Redesigning a nanobody against an Hfx-Cass5 domain protein

The target was the integron cassette protein Hfx-Cass5 domain-containing protein from Alteromonadales.

Target sequence: MELIERVEVLENGQLILVLASGGNSSYQYIYREAAEVKWDSNLKAFTSPPPREWSHSDWFHHILKVAKNCNINLATNNQTTWVNIPTDVKNGMLVDKNT

Starting nanobody, numbered sequentially along the chain: DVQLVESGGGLVQAGGSLRLSCAASGFTMIDYLMYWGRQAPGKGREWVSGIGSGTNGAAYASSVKGRFTISRDNAKNTLYLQMNNLKPEDTALYYCVKLGVLYDEDTGTAEVYEYWGQGTQVTVSS

A model of the two together, with the target as the first chain:
């Protein structure tokens, strides 16, 4: 399990998921999924593309799914920080079991 | 219960077209990011296309962009994949996928889990 240290929307609209471990050089091979998810070794993060039609909640779920296809199980915890993420957007990322 | 039932697969010649359907029950499809994935013989599962929640648009793997079109009929709670100009490398079992999130408020733990259909076979002959 890889713990997400920070979930952040950058000024250019990219969603990034920064890993507490700092990641692994093999994570660069996520590009082989051809799913527009990239590993940024400087940010230590999985990243979405710049401004897109999907919501940030859609990109959050997509990044988790694409990583899982590569046997990288991403998870938040109570130490995860949320930067530039409005509460309603965070709720859309996390709450799936209500109703 | 969540159910996903794929249909529309078959045998087709290269250059041909097929339209896949995924009938969903147990949830309201428009509220979720929905996917088509595929698994070819001897390969792992591959993401093909996704359609965003709400009125959000579509995205495609580079290998299918320009040939495949994902769409959703919200009244029928049904996802579609129109596949044109099919190639032998498109031969695979195609799956409809709905993502869920398991969130524990006490620990702050959120992780993704998947609901899968049984798949529909697409075979493209040269």
């Amino acid at each position: 399990m890889e713990l997400i240290e920070r979930v952040e929307v950058l000024e250019n609209g990219q969603l990034i998921l920064v890993l507490a471990s700092g990641g692994n050089s093999s994570y660069q091979y996520i590009y082989r999924e051809a799913a527009e998810v990239k590993w940024d070794s400087n940010l230590k993060a999985f990243t979405s593309p710049p401004p897109r039609e999907w919501s940030h909640s859609d990109w959050f779920h997509h990044i988790l799914k694409v990583a899982k296809n590569c046997n990288i199980n991403l998870a938040t915890n109570n130490q995860t920080t949320w930067v530039n993420i409005p509460t309603d957007v965070k709720n859309g990322m996390l709450v799936d079991k209500n109703t | 219960d969540v159910q996903l039932v794929e249909s529309g697969g078959g045998l087709v010649q290269a250059g041909g077209s097929l339209r896949l359907s995924c009938a969903a029950s147990g949830f309201t499809m428009i509220d979720y990011l929905m996917y088509w994935g595929r698994q070819a013989p001897g390969k792992g599962r591959e993401w093909v296309s996704g359609i965003g929640s709400g009125t959000n648009g579509a995205a495609y793997a580079s290998s299918v962009k320009g040939r495949f079109t994902i769409s959703r009929d919200n009244a029928k709670n049904t996802l579609y994949l129109q596949m044109n100009n099919l190639k032998p490398e498109d031969t695979a079992l195609y799956y409809c996928v709905k993502l869920g999130v398991l969130y524990d408020e006490d620990t702050g733990t959120a992780e993704v889990y998947e609901y899968w259909g049984q798949g529909t076979q697409v075979t493209v002959s040269s």

Every structure and binding outcome here was computed, and nothing was measured.

1. The first trial was Gly50Arg/Thr107Ala. In the binder, Gly50 of CDR2 only grazed target Trp54, while Thr107 of CDR3 made a backbone hydrogen bond with target Asn78. This variant was predicted to bind far less tightly than the starting design, which remained the current lead. It could not be placed reliably on the target. Perhaps arginine was too bulky for a site that had held no side chain.

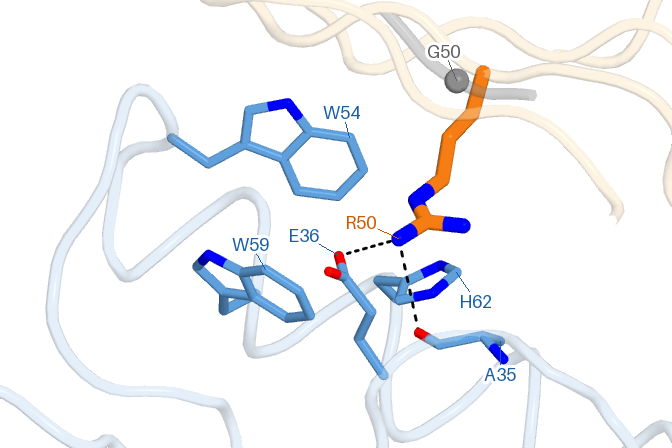
Gly50Arg near target Trp54 and His62, with the old side chain gray, the new one orange and target residues blue. These views use one predicted model apiece and draw its polar contacts as dashes; the discussion ignores those that don't recur across predictions.

2. Next came Tyr32Gln/Leu33Phe, both in CDR1. Binder Tyr32 hydrogen-bonded to target Asp96, and Leu33 nestled against target Trp54, Asp58 and His62. The pair hurt predicted binding and was dropped. The model settled on no dependable arrangement. Glutamine may have lacked tyrosine's reach, or the rigid phenylalanine ring may have fitted poorly.

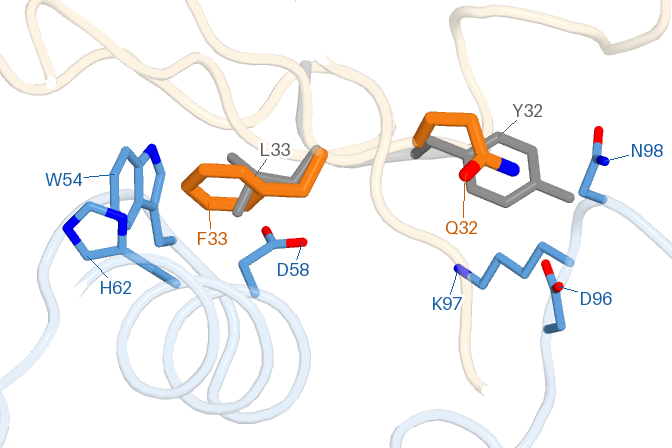
Tyr32Gln/Leu33Phe with target Trp54, Asp58, His62 and Asp96.

3. Leu33Tyr/Tyr103Thr changed the same leucine, along with a CDR3 tyrosine that rested on target Leu94. Computed affinity stood below that of the current lead. Tyr33 touched target Trp54, His61 and His62 and hydrogen-bonded to His62, but Thr103 hardly reached Leu94. The bonds from binder Tyr32 to target Asp96 and from binder Tyr35 to target His62 disappeared, so the new bond may have come at its neighbours' expense.

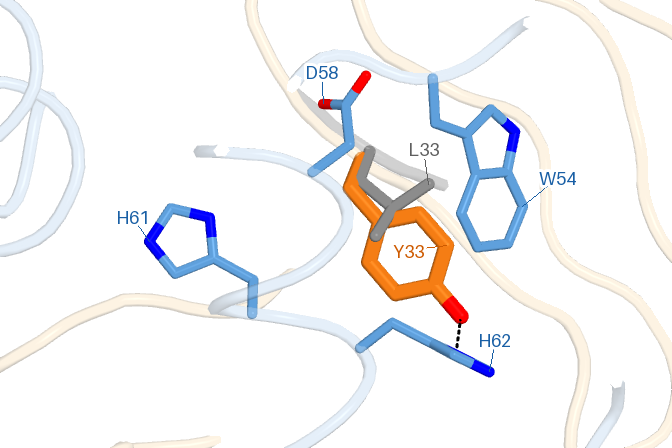
Leu33Tyr among target Trp54, Asp58, His61 and His62.

4. Leu33Glu/Tyr35Leu paired the leucine beside target Asp58 with a tyrosine that hydrogen-bonded to target His62 and leaned on His62 and Lys65. These replacements pushed predicted binding downward. Glu33 bonded to His62 but brought its negative charge close to Asp58, a likely repulsion. Leu35, having no polar group, kept only the Lys65 contact, and the salt bridge from binder Lys98 to target Asp96 was also lost.

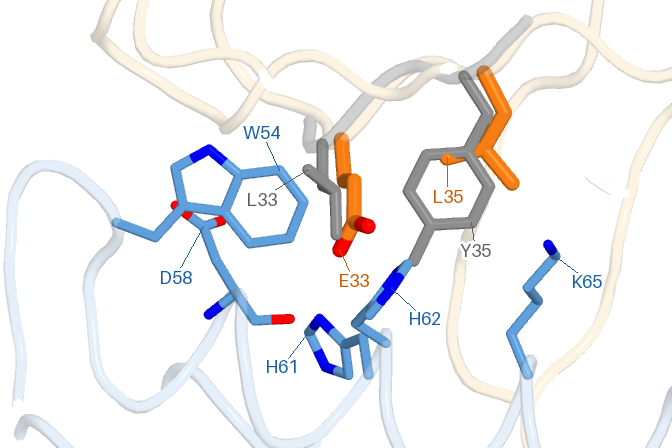
Leu33Glu/Tyr35Leu with target Trp54, Asp58, His62 and Lys65.

5. Asp104Glu/Glu111Met lay in CDR3, where Asp104 had no lasting contact with the target and Glu111 lay against target Ala75. The variant was predicted to bind more tightly and became the current lead. Glu104 still made no steady contact, and Met111 still lay on Ala75. An uncharged, greasy side chain plausibly suited that alanine better, although the unchanged contacts did not show which replacement mattered.

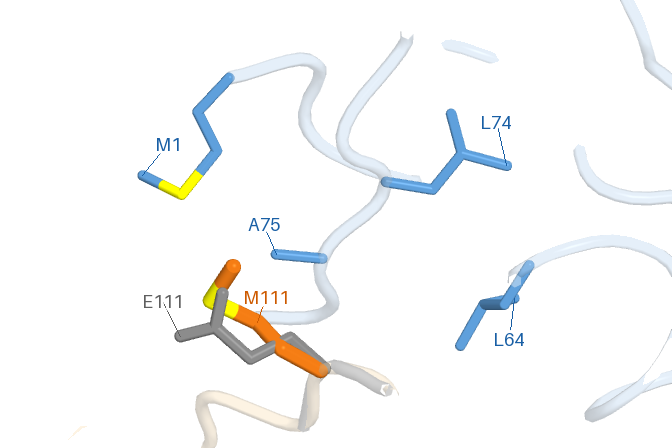
Glu111Met beside target Met1, Leu64, Leu74 and Ala75.

6. Gly50Phe/Gly57Phe replaced two CDR2 glycines, the first skimming target Trp54 and the second hydrogen-bonding to it through the backbone. Modelled binding suffered, and the lead stayed as it was. Phe50 pressed on target Trp54 and His62, while Phe57 kept the backbone bond and touched target Glu53. However, binder framework residue Trp47 lost its contact with His62, suggesting that the added bulk displaced existing packing.

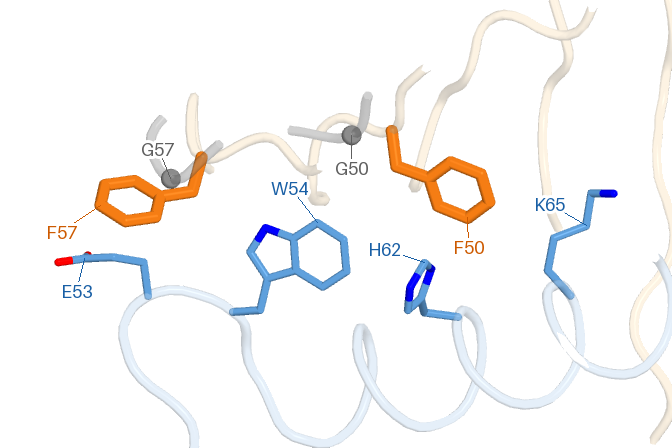
Gly50Phe/Gly57Phe with target Glu53, Trp54 and His62.

7. In Gly50Asp/Ala59Pro, both original residues bordered target Trp54, the glycine faintly and the alanine more closely. Predicted affinity fell below the current lead's. Asp50 gained a hydrogen bond to target His62 and a salt bridge with Lys65, and Pro59 touched target Ala35 and Trp54. Meanwhile binder Tyr35 lost its bond to His62, and Tyr32 let go of target Asn98. The new pairings may not have repaid the cost of stripping water from a charged group.

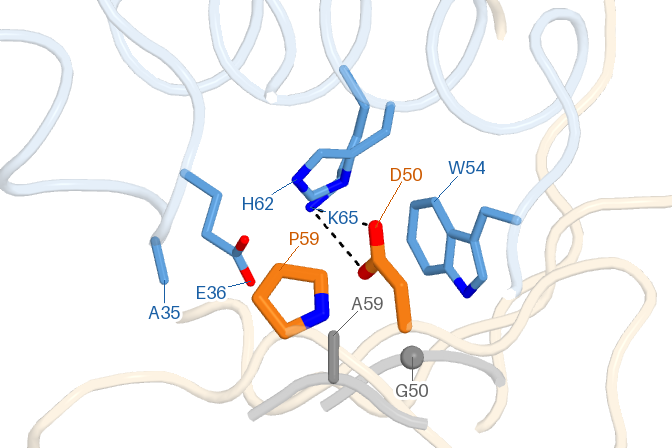
Gly50Asp/Ala59Pro with target Ala35, Trp54, His62 and Lys65.

8. Leu33Asp/Ile51Val altered the leucine lying on target Trp54, Asp58 and His62, and a CDR2 isoleucine that scarcely met Trp54. The pair drove computed binding sharply down and was discarded. No trustworthy complex emerged. Aspartate would have removed a hydrophobic contact and, like the earlier glutamate, set a negative charge beside Asp58.

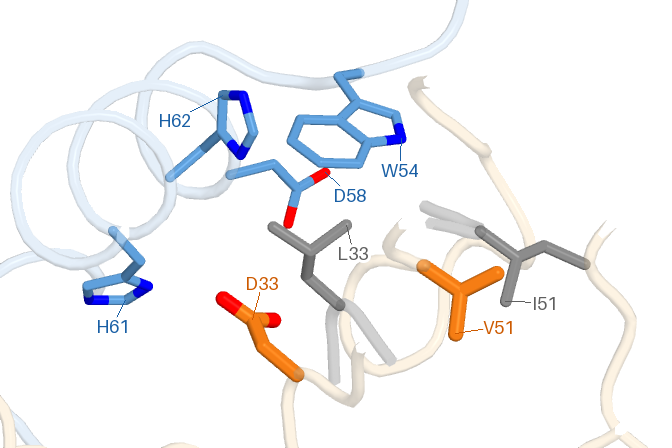
Leu33Asp/Ile51Val with target Trp54, Asp58, His61 and His62.

9. Leu33Asp/Tyr103Pro combined that same replacement with a change to the tyrosine resting on target Leu94. This variant was expected to bind far less tightly than the current lead. Its placement was again uncertain. Two large losses sharing Asp33 cast suspicion on that residue, though proline could also have distorted CDR3.

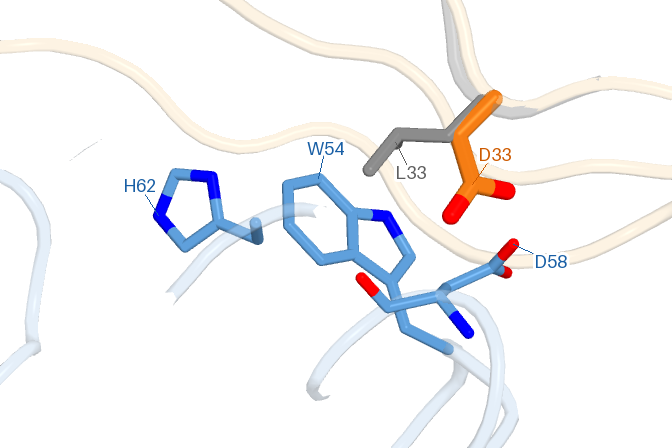
Leu33Asp near target Trp54, Asp58 and His62, with the variant laid onto the earlier design's pose.

10. Tyr103Asn/Glu114Asp involved the same tyrosine on target Leu94 and a CDR3 glutamate that formed a salt bridge with target Lys65. The replacements weakened predicted binding and were not kept. Asn103 hydrogen-bonded to the Leu94 backbone, and Asp114 paired with both Lys65 and Lys68 of the target. But the backbone bonds from binder Asp106 and Gly108 to target Thr76, Asn77 and Asn78 vanished, so the local gains may have pulled the loop out of position.

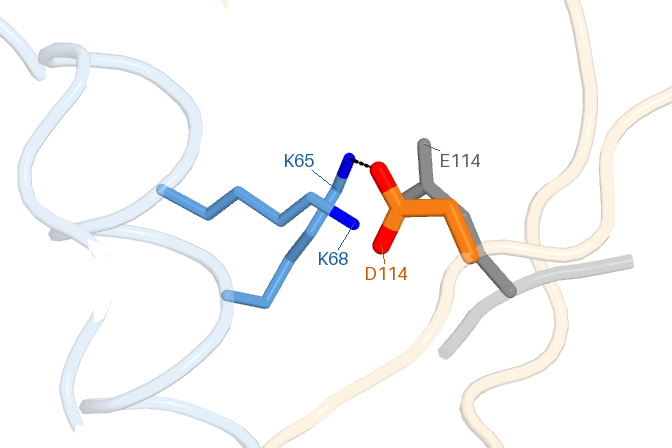
Glu114Asp facing target Lys65 and Lys68.

11. Gly54Asn/Val112Ile changed a CDR2 glycine with no stable target contact and a CDR3 valine that touched target Leu64. Modelled affinity rose above the current lead's, and this design took its place. Asn54 stayed clear of the target, whereas Ile112 reached across target Leu64, Lys65 and Lys68. Its extra carbon probably filled that helical surface better, even though binder Tyr32 lost its bonds to target Asp96 and Asn98. The asparagine's share was unknown.

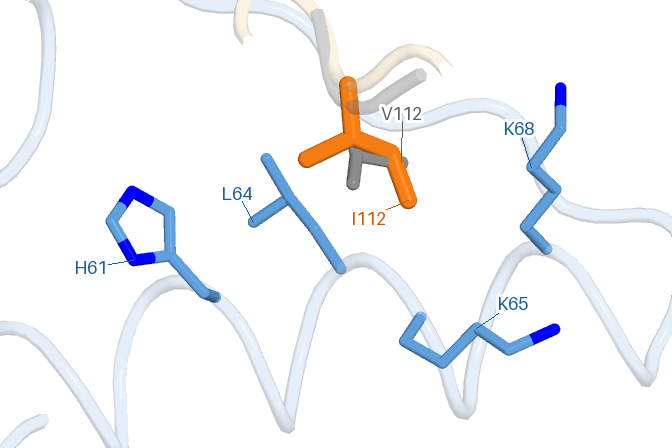
Val112Ile with target His61, Leu64, Lys65 and Lys68.

12. Then came Gly57Ser/Leu99Tyr. Binder Gly57 made backbone hydrogen bonds to target Glu53 and Trp54, and Leu99 of CDR3 lay against target His61 and Lys65. Together the replacements moved predicted binding downward. Ser57 kept the bond to Trp54 but merely touched Glu53, while Tyr99 hydrogen-bonded to His61 and left Lys65. Leucine may have spanned these helix residues better, or the CDR2 loop may have needed glycine's flexibility.

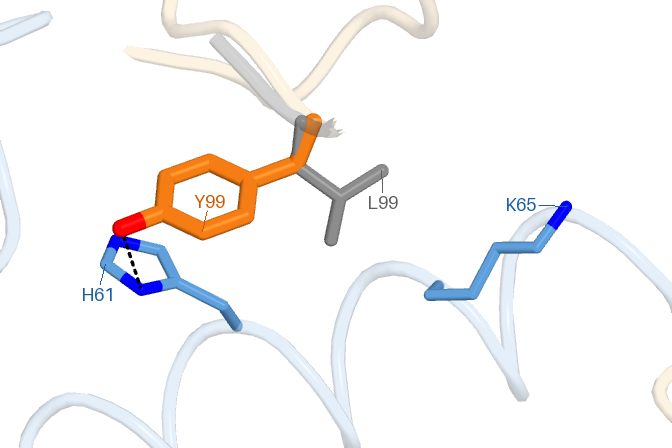
Leu99Tyr beside target His61 and Lys65.

13. In Ala110Thr/Tyr113Asp, binder Ala110 shared a backbone hydrogen bond with target Thr76, and Tyr113 made no persistent contact. The variant was computed to bind more tightly and became the current lead. Thr110 preserved that bond and added contact with target Leu94, while Asp113 remained unengaged. Binder Val101 reached target Val95, Thr109 reached target Met1, and Tyr32 regained target Asp96, although Ile112 slipped off target Lys65. The branched threonine may have helped seat CDR3.

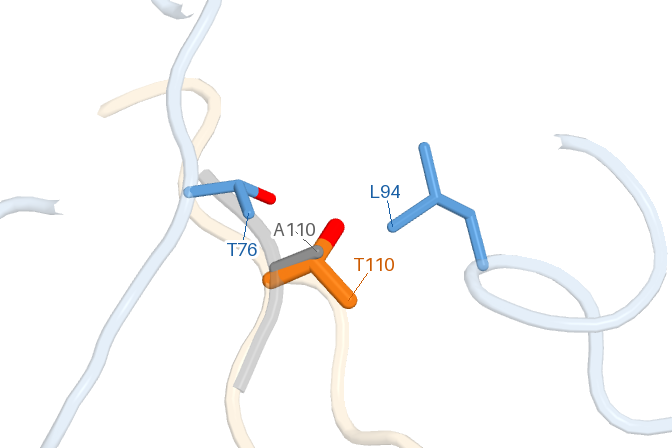
Ala110Thr with target Thr76 and Leu94.

14. Gly50Phe/Ser53Lys revisited the glycine near target Trp54 and changed a CDR2 serine whose side chain and backbone both hydrogen-bonded to target Asp58. The pair badly hurt predicted binding. Lys53 kept the backbone bond, but its side chain bonded to target Ser57 and His61 instead of forming a salt bridge with Asp58. Phe50 again lay on target Trp54 and His62, and binder Trp47 again lost His62, while Ala59 lost Trp54. Crowding seemed a likely cause.

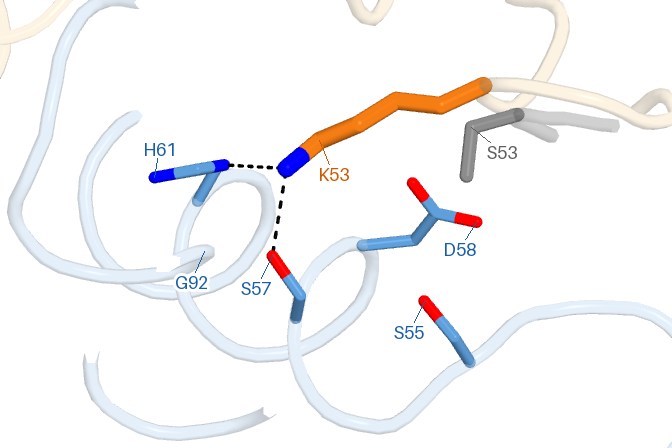
Ser53Lys among target Ser55, Ser57, Asp58 and His61.

15. Thr110Ala/Glu114Asp reverted the threonine that met target Thr76 and Leu94, and shortened the glutamate that by then bridged target Lys65 and Lys68. Expected affinity stood below the current lead's, so Thr110 and Glu114 stayed. Asp114 held both salt bridges but lay less closely on Lys68. Ala110 held Thr76 and lost Leu94. Some contacts from the starting design returned, but those with target Val95 and Met1 went, consistent with threonine having supported a better loop position.

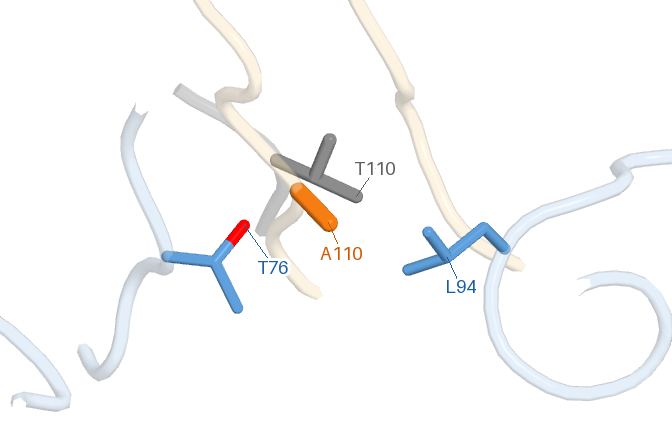
Thr110Ala with target Thr76 and Leu94.

16. Ser53Tyr/Gly108Tyr replaced the serine bonded to target Asp58 and a CDR3 glycine that lightly brushed target Thr76, Asn77 and Asn78. Predicted binding dropped steeply. Tyr53 touched target Lys97 and Tyr108 touched Asn78, but only the backbone bond to Asp58 survived. As with lysine at position 53, losing serine's short side-chain bond probably cost something, and the second ring may have strained CDR3.

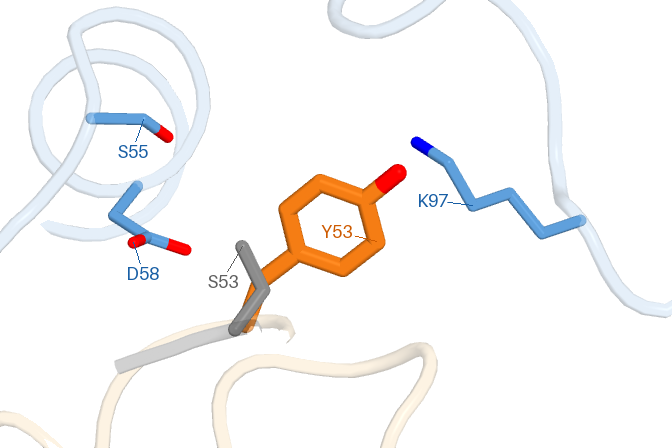
Ser53Tyr near target Ser55, Asp58 and Lys97.

17. Leu99Pro/Gly108Phe changed the leucine on target His61 and Lys65 and the same glycine near target Thr76 to Asn78. The variant was modelled as binding far less tightly than the current lead. Pro99 abandoned the helix and only grazed target Asp96. Phe108 touched target Met1, which binder Thr109 lost, and binder Val101 left target Leu94. Adding a proline and removing a glycine could each have reshaped the loop.

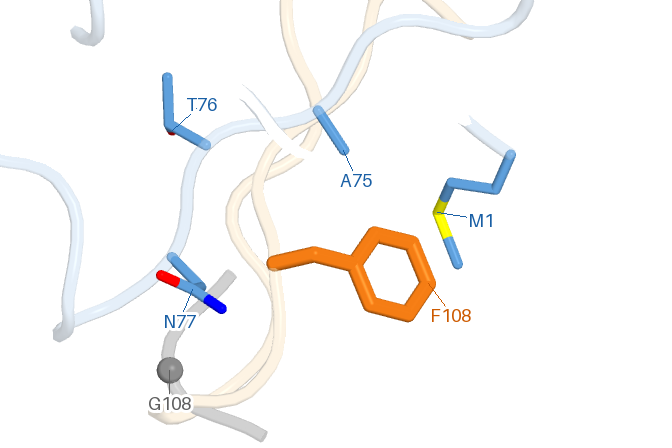
Gly108Phe with target Met1, Ala75, Thr76 and Asn77, with the old binder laid onto the new pose.

18. In Phe27Leu/Tyr35Gln, binder Phe27 of CDR1 made slight contact with target Asn98, while Tyr35 hydrogen-bonded to target His62 and leaned on His62 and Lys65. The pair helped predicted binding and was carried forward. Leu27 remained peripheral. Gln35 kept the His62 bond, which leucine there could not make, and still touched Lys65. A slimmer polar side chain may have fitted more comfortably, but with no contact gained, the improvement was not clearly explained.

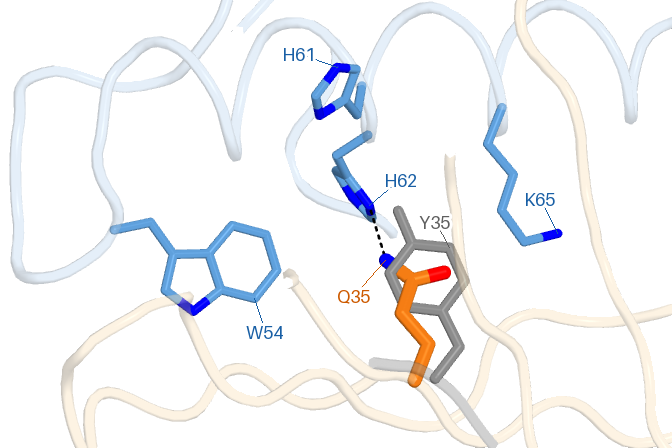
Tyr35Gln with target Trp54, His61, His62 and Lys65.

That variant was the best design overall, predicted to bind far better than the start, with a confidently modelled interface. It carried Phe27Leu/Tyr35Gln/Gly54Asn/Asp104Glu/Ala110Thr/Glu111Met/Val112Ile/Tyr113Asp.

Final sequence: DVQLVESGGGLVQAGGSLRLSCAASGLTMIDYLMQWGRQAPGKGREWVSGIGSNTNGAAYASSVKGRFTISRDNAKNTLYLQMNNLKPEDTALYYCVKLGVLYEEDTGTTMIDEYWGQGTQVTVSS

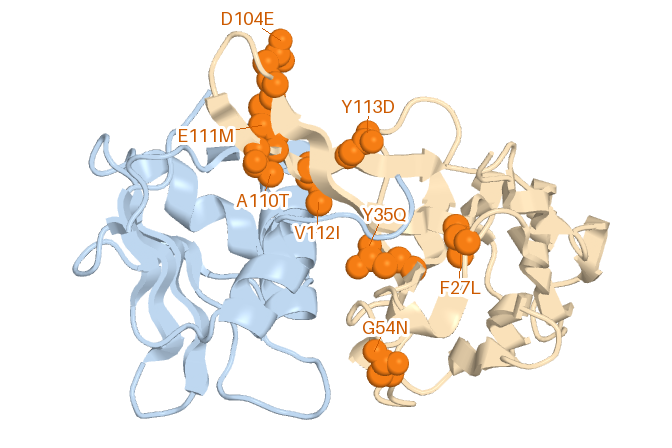
The whole final complex, with the target pale blue, the binder pale orange and side chains that differ from the start as orange spheres.

What did this target want from a binder? Because replacements came in pairs, the preferences at single positions remained inferences. Around target Trp54, Asp58 and His62, the predictions favored a close fit: leucine at binder position 33, a hydrogen-bonding side chain such as glutamine at 35, serine at 53 to hold Asp58, and glycines at 50 and 57, with Trp47 and Ala59 left in contact.

In CDR3, they favored aliphatic Leu99 and Ile112 along the target helix from His61 to Lys68, with Glu114 pairing with its lysines. Met111 covered target Ala75, Val101 lay on target Leu94 and Val95, and Thr110 met Leu94 while bonding to the Thr76 backbone. Binder Tyr32 and Lys98 secured target Asp96.

The predictions disfavored acidic or aromatic residues at binder position 33, any tested replacement of Gly50 or Tyr103, bulk at 53 or 108, and proline in CDR3. Above all, they favored modest changes that preserved the existing fit, since new hydrogen bonds and salt bridges repeatedly came with weaker predicted binding when neighbouring contacts were lost.